Researcher: The target is a bacterial protein-tyrosine-phosphatase: MKKILFVCHGNICRSAMAEFIMKDLVKKEGMEDQFYIESAATSTEEIGNDIYPPAKQKLREKGVPFTRHYARQVTKKDYKLFDVILLMDANNQRNIKHIIPNNPDHKIHLLLDGKNIADPWYTDDFETAYQDILKGCQTWLDRLVWEK

The starting design is a minibinder: QRAADFYRDEYAKDPEPVLEAFRRHLRWLRLEADPDDPEDRARIAEKEREVRLHERAFRDPEALRALLRQ

Computed backbone of the complex, before any changes:
């Protein structure tokens, strides 16, 4: 069982999209029972809120199933519970330290190595965000399954 | 909190793109709301408050400085 936590600023766009995209990927590979996948935010601004509507529209357009989402903030306990924590950008890396100040087990990484995934809440570009998230999710799925 | 944490450098340079993102979010909430659902009304009211906060910061340098300190 691999436990994955996706984290962004608000948990209504990028990390919520990543959660459902990864769930769809593992299901299509017949590995659904081998993964536990959640998402969270570094901030409290959207707690309790569903996926941002244009993010839902993008997921529907790409045929990615999703369910009612409730945004939540990442906790210190999440560091213990999850095997890998995947962030969207450098701001997430800076801000998560206010909650999880240390990374001794080397669990915290960018979803897409060496690249920020731009926040579509700000850019209004959900296609670029989707493609970047999909690429990162596929890379991490391959890594977690094949590169022990 | 949100503007200061999320787009601190961009907001300090040009607040209009951040304000437009808040306005766009409010438009989406209104479009998808059930007007009889009190939770939807509360989400709209909170987003309206956030938009007003950022509109004030756009007009008033002192309000902008106070917002960026959050």

Modeller: The structures and outcomes discussed here all come from prediction rather than measurement, and real binding may differ.

Researcher: The first mutant is R2H, in a binder loop where arginine lies against target E45. Is it predicted to undermine what the starting design does well?

Modeller: No, it builds on it, and R2H is kept. The histidine rests against target H98 instead, while binder F6 and Y7 pick up target N91 and H9. The gain may come from this resettling of the first helix as much as from the histidine itself.

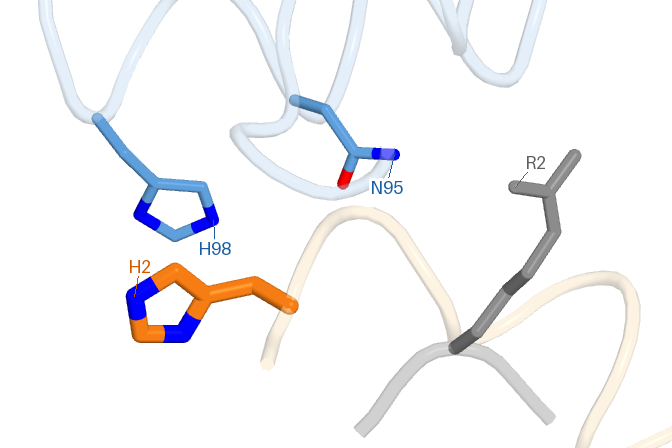
R2H is shown near target N95 and H98, with the old binder laid onto the new pose, the old side chain gray, the new one orange and target residues blue. Throughout, dashed lines are the polar contacts of just the one model drawn; the discussion ignores those that don't recur across predictions.

Researcher: Binder E50, in the third helix, has no lasting target contact. True or false: E50R is predicted to bind less tightly than the best design so far.

Modeller: True, so it is set aside. The arginine forms a salt bridge with target E45, but binder Y7 loses touch with target Y122. The new charge pair apparently fails to cover that cost.

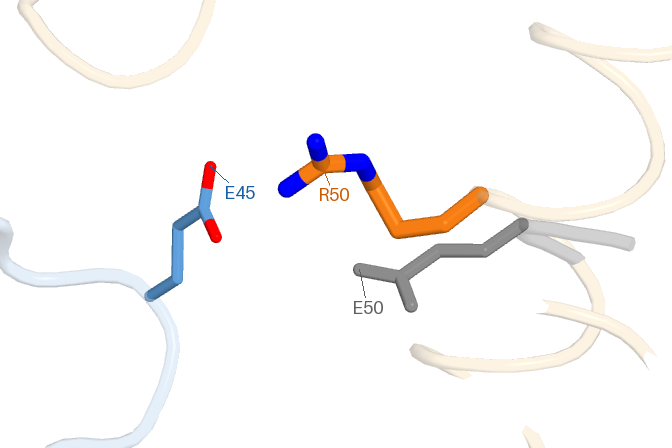
E50R is shown with target E45.

Researcher: In the binder's first helix, E10 lies against target Y122 and hydrogen-bonds to it. What does E10M do to predicted binding?

Modeller: It weakens it. Methionine still touches Y122 but gives up the hydrogen bond. Binder Y7 also leaves target D119, W121 and Y122 and bonds to E45, which may be a poor trade in this setting.

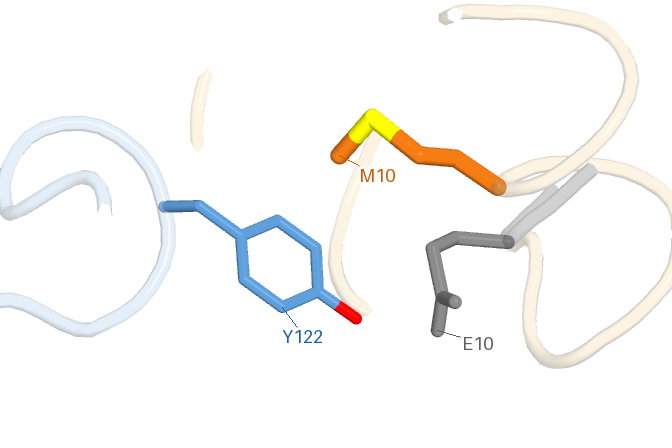
E10M is shown with target Y122.

Researcher: Is the pair E10M+E50R, replacing the glutamate at target Y122 and the unengaged one, harmful or helpful to the modelled complex?

Modeller: Harmful. Binder M10 touches Y122 and R50 pairs with target E45, as they do separately. Despite some new contacts nearby, binder F6 loses target N91, and Y7 loses target H9 and D119. Neither edit rescues the other.

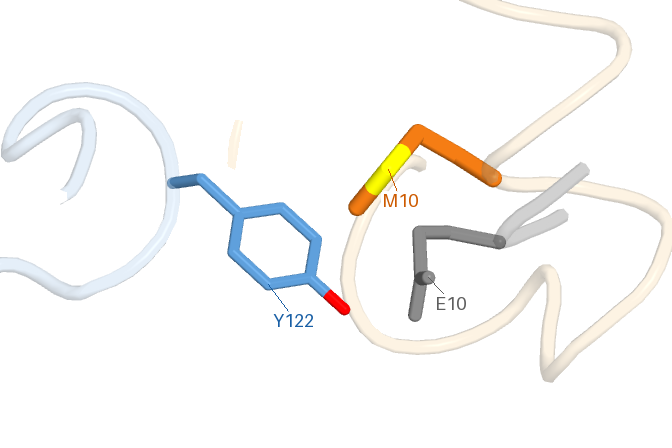
E10M, from E10M+E50R, is shown with target Y122.

Researcher: E10M+P17K+E50R also replaces a proline in the binder's second helix that rests on target Y122. Is it expected to outperform the best design so far?

Modeller: Yes, and all three edits are carried forward. Binder K17 stays on Y122, R50 pairs with target E45, and M10 now spreads across target D119, W121 and Y122. Binder F6 also gains W121. Only P17K separates this mutant from the previous one, so it tips the balance in this combination. Replacing the rigid proline may let the flexible methionine settle against the target's aromatic rings.

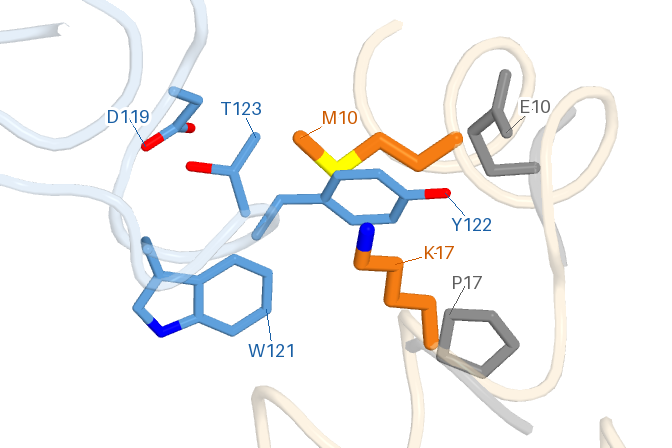
E10M and P17K are shown with target D119, W121, Y122 and T123.

Researcher: Binder K17 touches target Y122, and binder R43, in the third helix, sits near the like charge of target R68. Does K17E+R43P undermine the best design so far in the prediction?

Modeller: Yes, severely. No reliable bound arrangement emerges, so there are no contacts to interpret. Proline could disrupt the third helix, and the charge reversal could be unwelcome near the target's acidic residues, but the two cannot be separated.

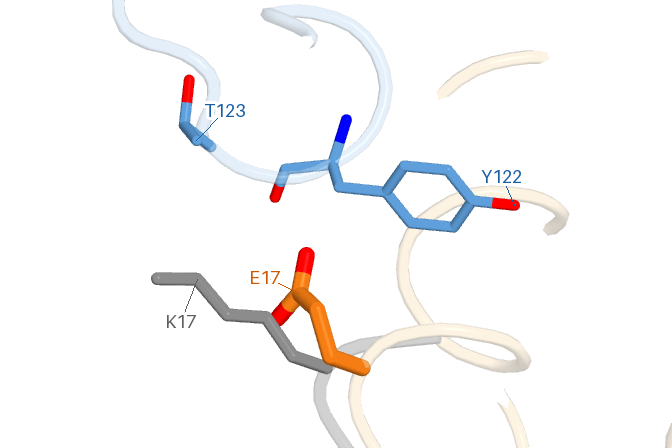
K17E is shown with target Y122 and T123.

Researcher: Binder E32, in the second helix, touches target P53 and forms a salt bridge with K56, while binder R50 pairs with target E45. True or false: E32Y+R50F has weaker predicted binding.

Modeller: True, much weaker. The tyrosine keeps P53, the phenylalanine finds no stable partner, and both salt bridges disappear. Aromatic rings seem a poor match for these charged surroundings, though either edit could account for most of the loss.

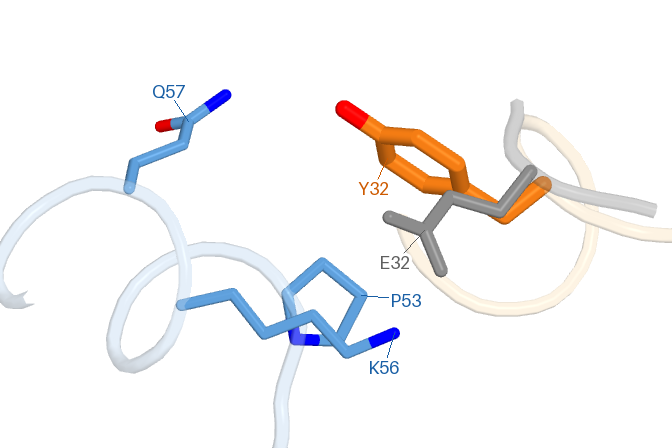
E32Y is shown with target P53, K56 and Q57.

Researcher: Binder A21, in the second helix, sits against target W121. What does A21S do to binding in the model?

Modeller: It weakens it. Serine keeps the contact and adds a hydrogen bond to the backbone of W121, but binder Y7 loses that tryptophan. Even a small hydroxyl may disturb a snug, nonpolar fit.

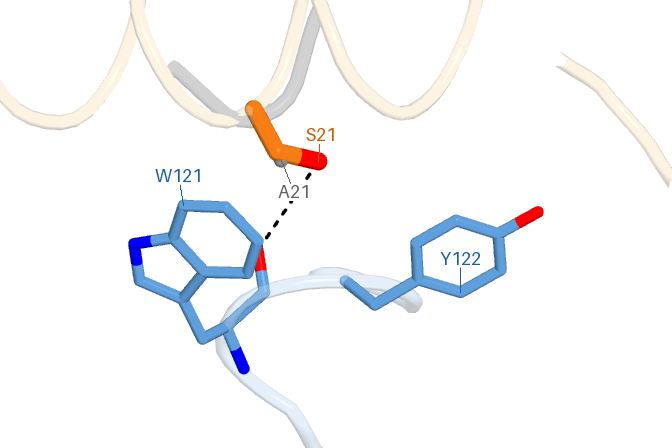
A21S is shown with target W121 and Y122.

Researcher: Binder D9 forms a salt bridge with target R94, and V18 touches target Y122. Binder H25 lies against target Y52 and W121, hydrogen-bonding to the latter. Is D9Q+V18Y+H25F predicted to be harmful or helpful?

Modeller: Very harmful. Y18 reaches target W121 as well as Y122, and F25 adds target I12 and E46. But Q9 only grazes target N91 and N95, the salt bridge and the histidine's hydrogen bond are gone, and binder F6 and Y7 come off W121. Added bulk seems no substitute for those interactions, though no single edit can be blamed.

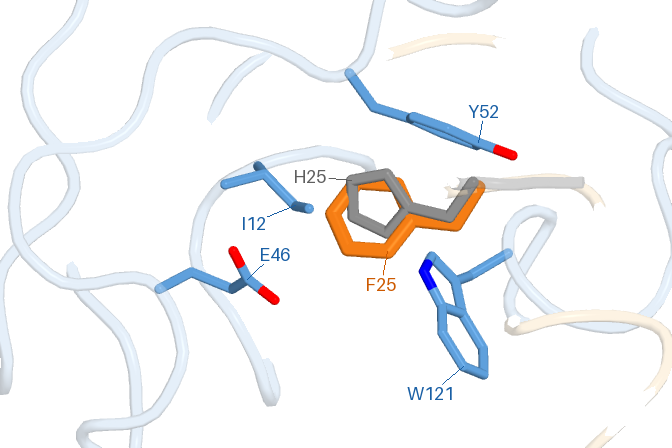
H25F is shown with target I12, E46, Y52 and W121.

Researcher: H2R+M10E+K17P restores three starting residues. Binder H2 touches target H98 and has a backbone hydrogen bond with N95, M10 covers target D119, W121 and Y122, and K17 touches Y122. Is this mutant expected to outperform the best design so far?

Modeller: No, it underperforms. P17 keeps Y122, but R2 merely brushes H98, and E10 makes only faint contact with target N91 and Y122. Binder F6 also loses target H9 and W121. That supports the three current residues as a group.

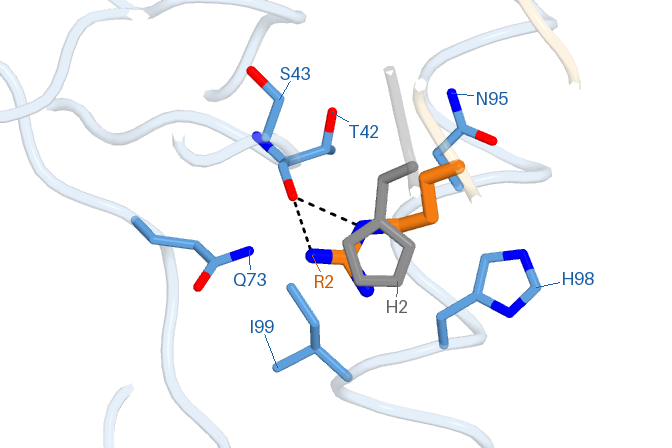
H2R is shown with target residues including Q73, N95, H98 and I99.

Researcher: Does K17I, replacing just the lysine against target Y122, undermine the modelled interface?

Modeller: Yes. Isoleucine still touches Y122, but binder F6 and Y7 lose target W121, and H2 loses its bond to target N95. Touching Y122 is evidently not enough. Lysine's long, unbranched chain may let the neighbouring helix sit better.

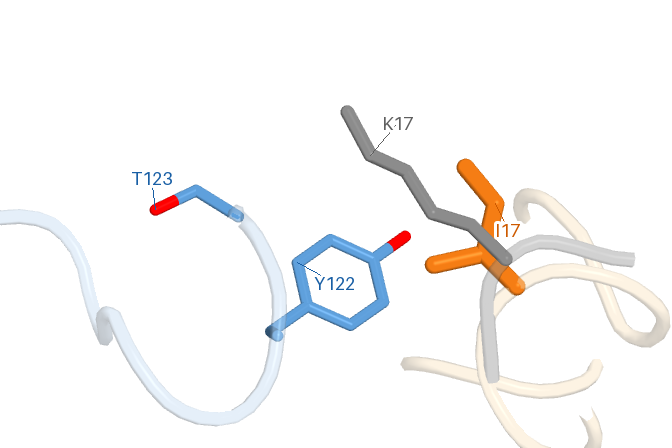
K17I is shown with target Y122 and T123.

Researcher: Binder F6 lies among target H9, N91, D119 and W121, while F58, in the third helix, has no regular target contact. True or false: F6Y+F58Q is predicted to bind less tightly.

Modeller: False; it is predicted to bind more tightly, and both edits are kept. The tyrosine gives up W121 but retains the other neighbours and hydrogen-bonds to D119. Binder R43 also gains a hydrogen bond to target N49, while Q58 stays out of the interface. A ring bearing a hydroxyl plausibly suits this partly polar site, but an indirect contribution from F58Q remains possible.

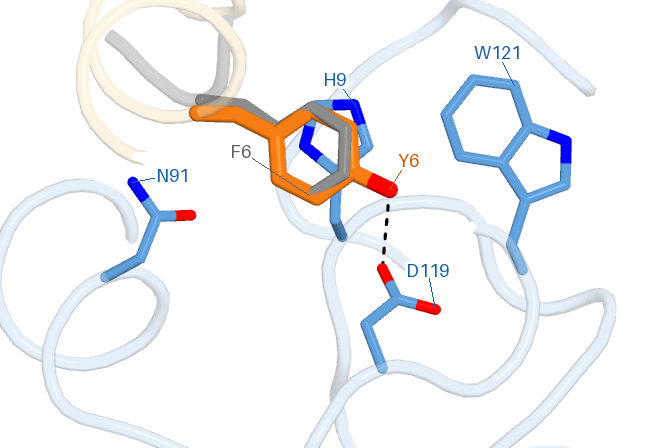
F6Y is shown with target H9, N91, D119 and W121.

Researcher: What does A21L, at the alanine against target W121, do to computed binding?

Modeller: It weakens it greatly. Leucine touches both W121 and Y122, but binder H25 no longer lies against W121, Y6 loses target N91, and D9 loses its salt bridge with target R94. The larger side chain probably wedges the surfaces apart. Together with the serine result, this suggests little room beyond a methyl group.

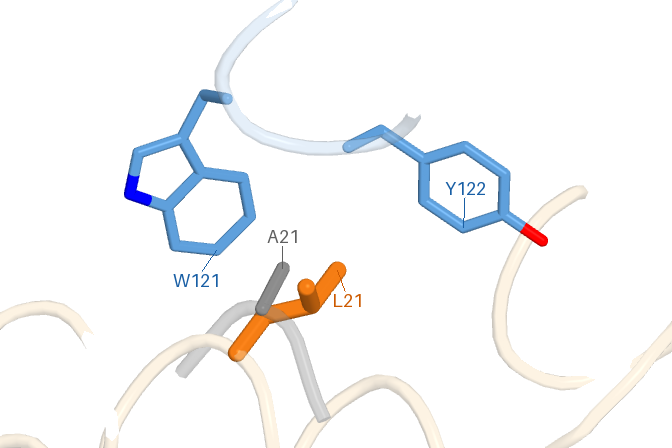
A21L is shown with target W121 and Y122.

Researcher: Binder Y6 touches target H9 and N91 and bonds to D119. In the second helix, W28 covers target Y52, P53, P54 and Q57, and E32 touches P53. Is Y6D+W28F+E32K harmful or helpful in the prediction?

Modeller: Very harmful, and the binder cannot be placed with any certainty. Aspartate could repel target D119, phenylalanine offers less surface than tryptophan, and lysine could repel target K56. Without a trustworthy structure or the separate edits, these remain guesses.

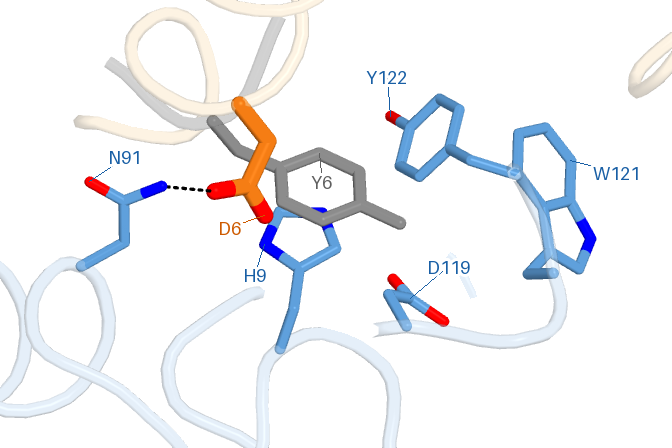
Y6D is shown with target H9, N91, D119, W121 and Y122.

Researcher: Y6K replaces only that tyrosine, with its hydrogen bond to target D119. Is it predicted to outperform the best design so far?

Modeller: No, it underperforms. Lysine forms a salt bridge with D119 and touches target H9 and W121, but loses N91. The site seems to prefer a ring's shape to an opposite charge.

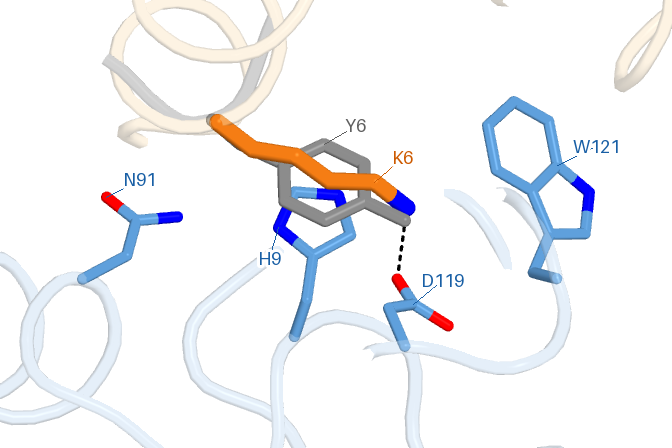
Y6K is shown with target H9, N91, D119 and W121.

Researcher: Binder K13 just skims target Y122, H25 touches target Y52 and bonds to W121, and R43 bonds to target N49 near R68. Is K13N+H25S+R43E expected to undermine the best design so far?

Modeller: Yes, badly. N13 has no persistent contact, and S25 keeps its neighbours but loses the hydrogen bond. E43 still bonds to N49, yet trades one like-charged neighbour for another, target E46. Binder M10 also loses W121. A looser fit around that tryptophan may contribute, though the edits are not separated.

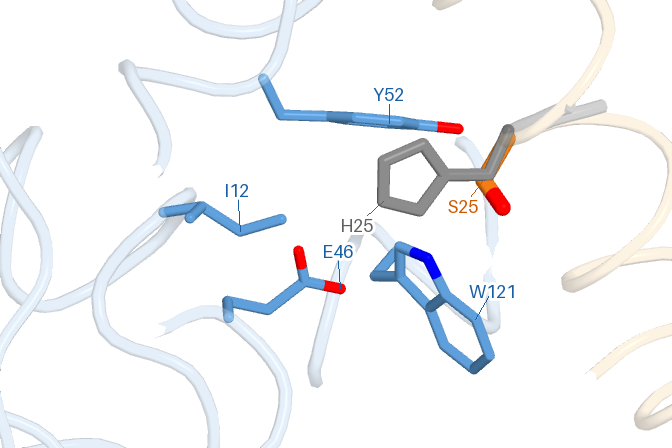
H25S is shown with target I12, E46, Y52 and W121.

Researcher: R50Q replaces the binder arginine paired with target E45. True or false: it is predicted to bind less tightly.

Modeller: False; predicted binding is roughly equal, and R50 stays. Glutamine makes only glancing contact with E45, so the salt bridge seems to contribute little. That agrees with E50R failing to help on its own.

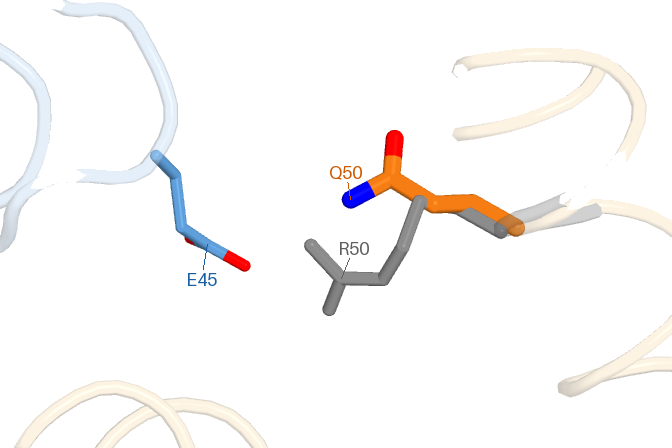
R50Q is shown with target E45.

Researcher: Binder F22, in the second helix, rests against target W121. What does F22Y do to predicted binding?

Modeller: It weakens it. Tyrosine keeps the same contact, so the contacts do not explain the loss. Its hydroxyl may be awkward to accommodate, as it gains no hydrogen bond to the target.

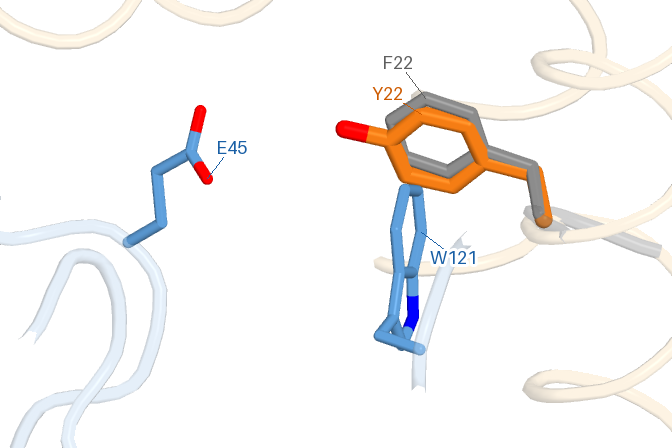
F22Y is shown with target E45 and W121.

Researcher: Which design comes out best overall?

Modeller: The one carrying R2H+F6Y+E10M+P17K+E50R+F58Q, which is predicted to bind far better than the start, with a confidently modelled interface: QHAADYYRDMYAKDPEKVLEAFRRHLRWLRLEADPDDPEDRARIAEKERRVRLHERAQRDPEALRALLRQ

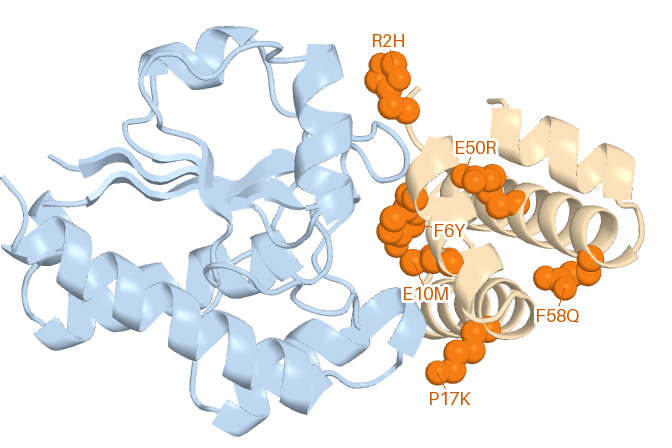
The whole final complex is shown with the target pale blue, the binder pale orange and side chains that differ from the start as orange spheres.

Researcher: What does this target want from a binder?

Modeller: The predictions favor a close fit around the target loop bearing D119, W121 and Y122. On the binder, that means an aromatic ring at position 6, with tyrosine able to bond to D119, a tiny alanine at 21 and phenylalanine at 22. Methionine at 10 is favored in company with lysine at 17, and histidine is preferred to arginine at 2, beside target N95 and H98.

Binder H25 bonds to target W121, W28 covers the patch from target Y52 to Q57, and D9 pairs with target R94. These look worth preserving, although they change only in combined mutants. Binder Y7 and R24 also hold W121, with R24 pairing with target D124, but neither is varied. Position 50 accepts glutamine about as well as arginine.

The predictions argue against extra bulk at 21, hydroxyls at 21 or 22, a charged replacement for the ring at 6, and isoleucine at 17. A new salt bridge or hydrogen bond is no assurance of a gain, particularly when neighbouring binder residues lose their hold on target W121 and Y122.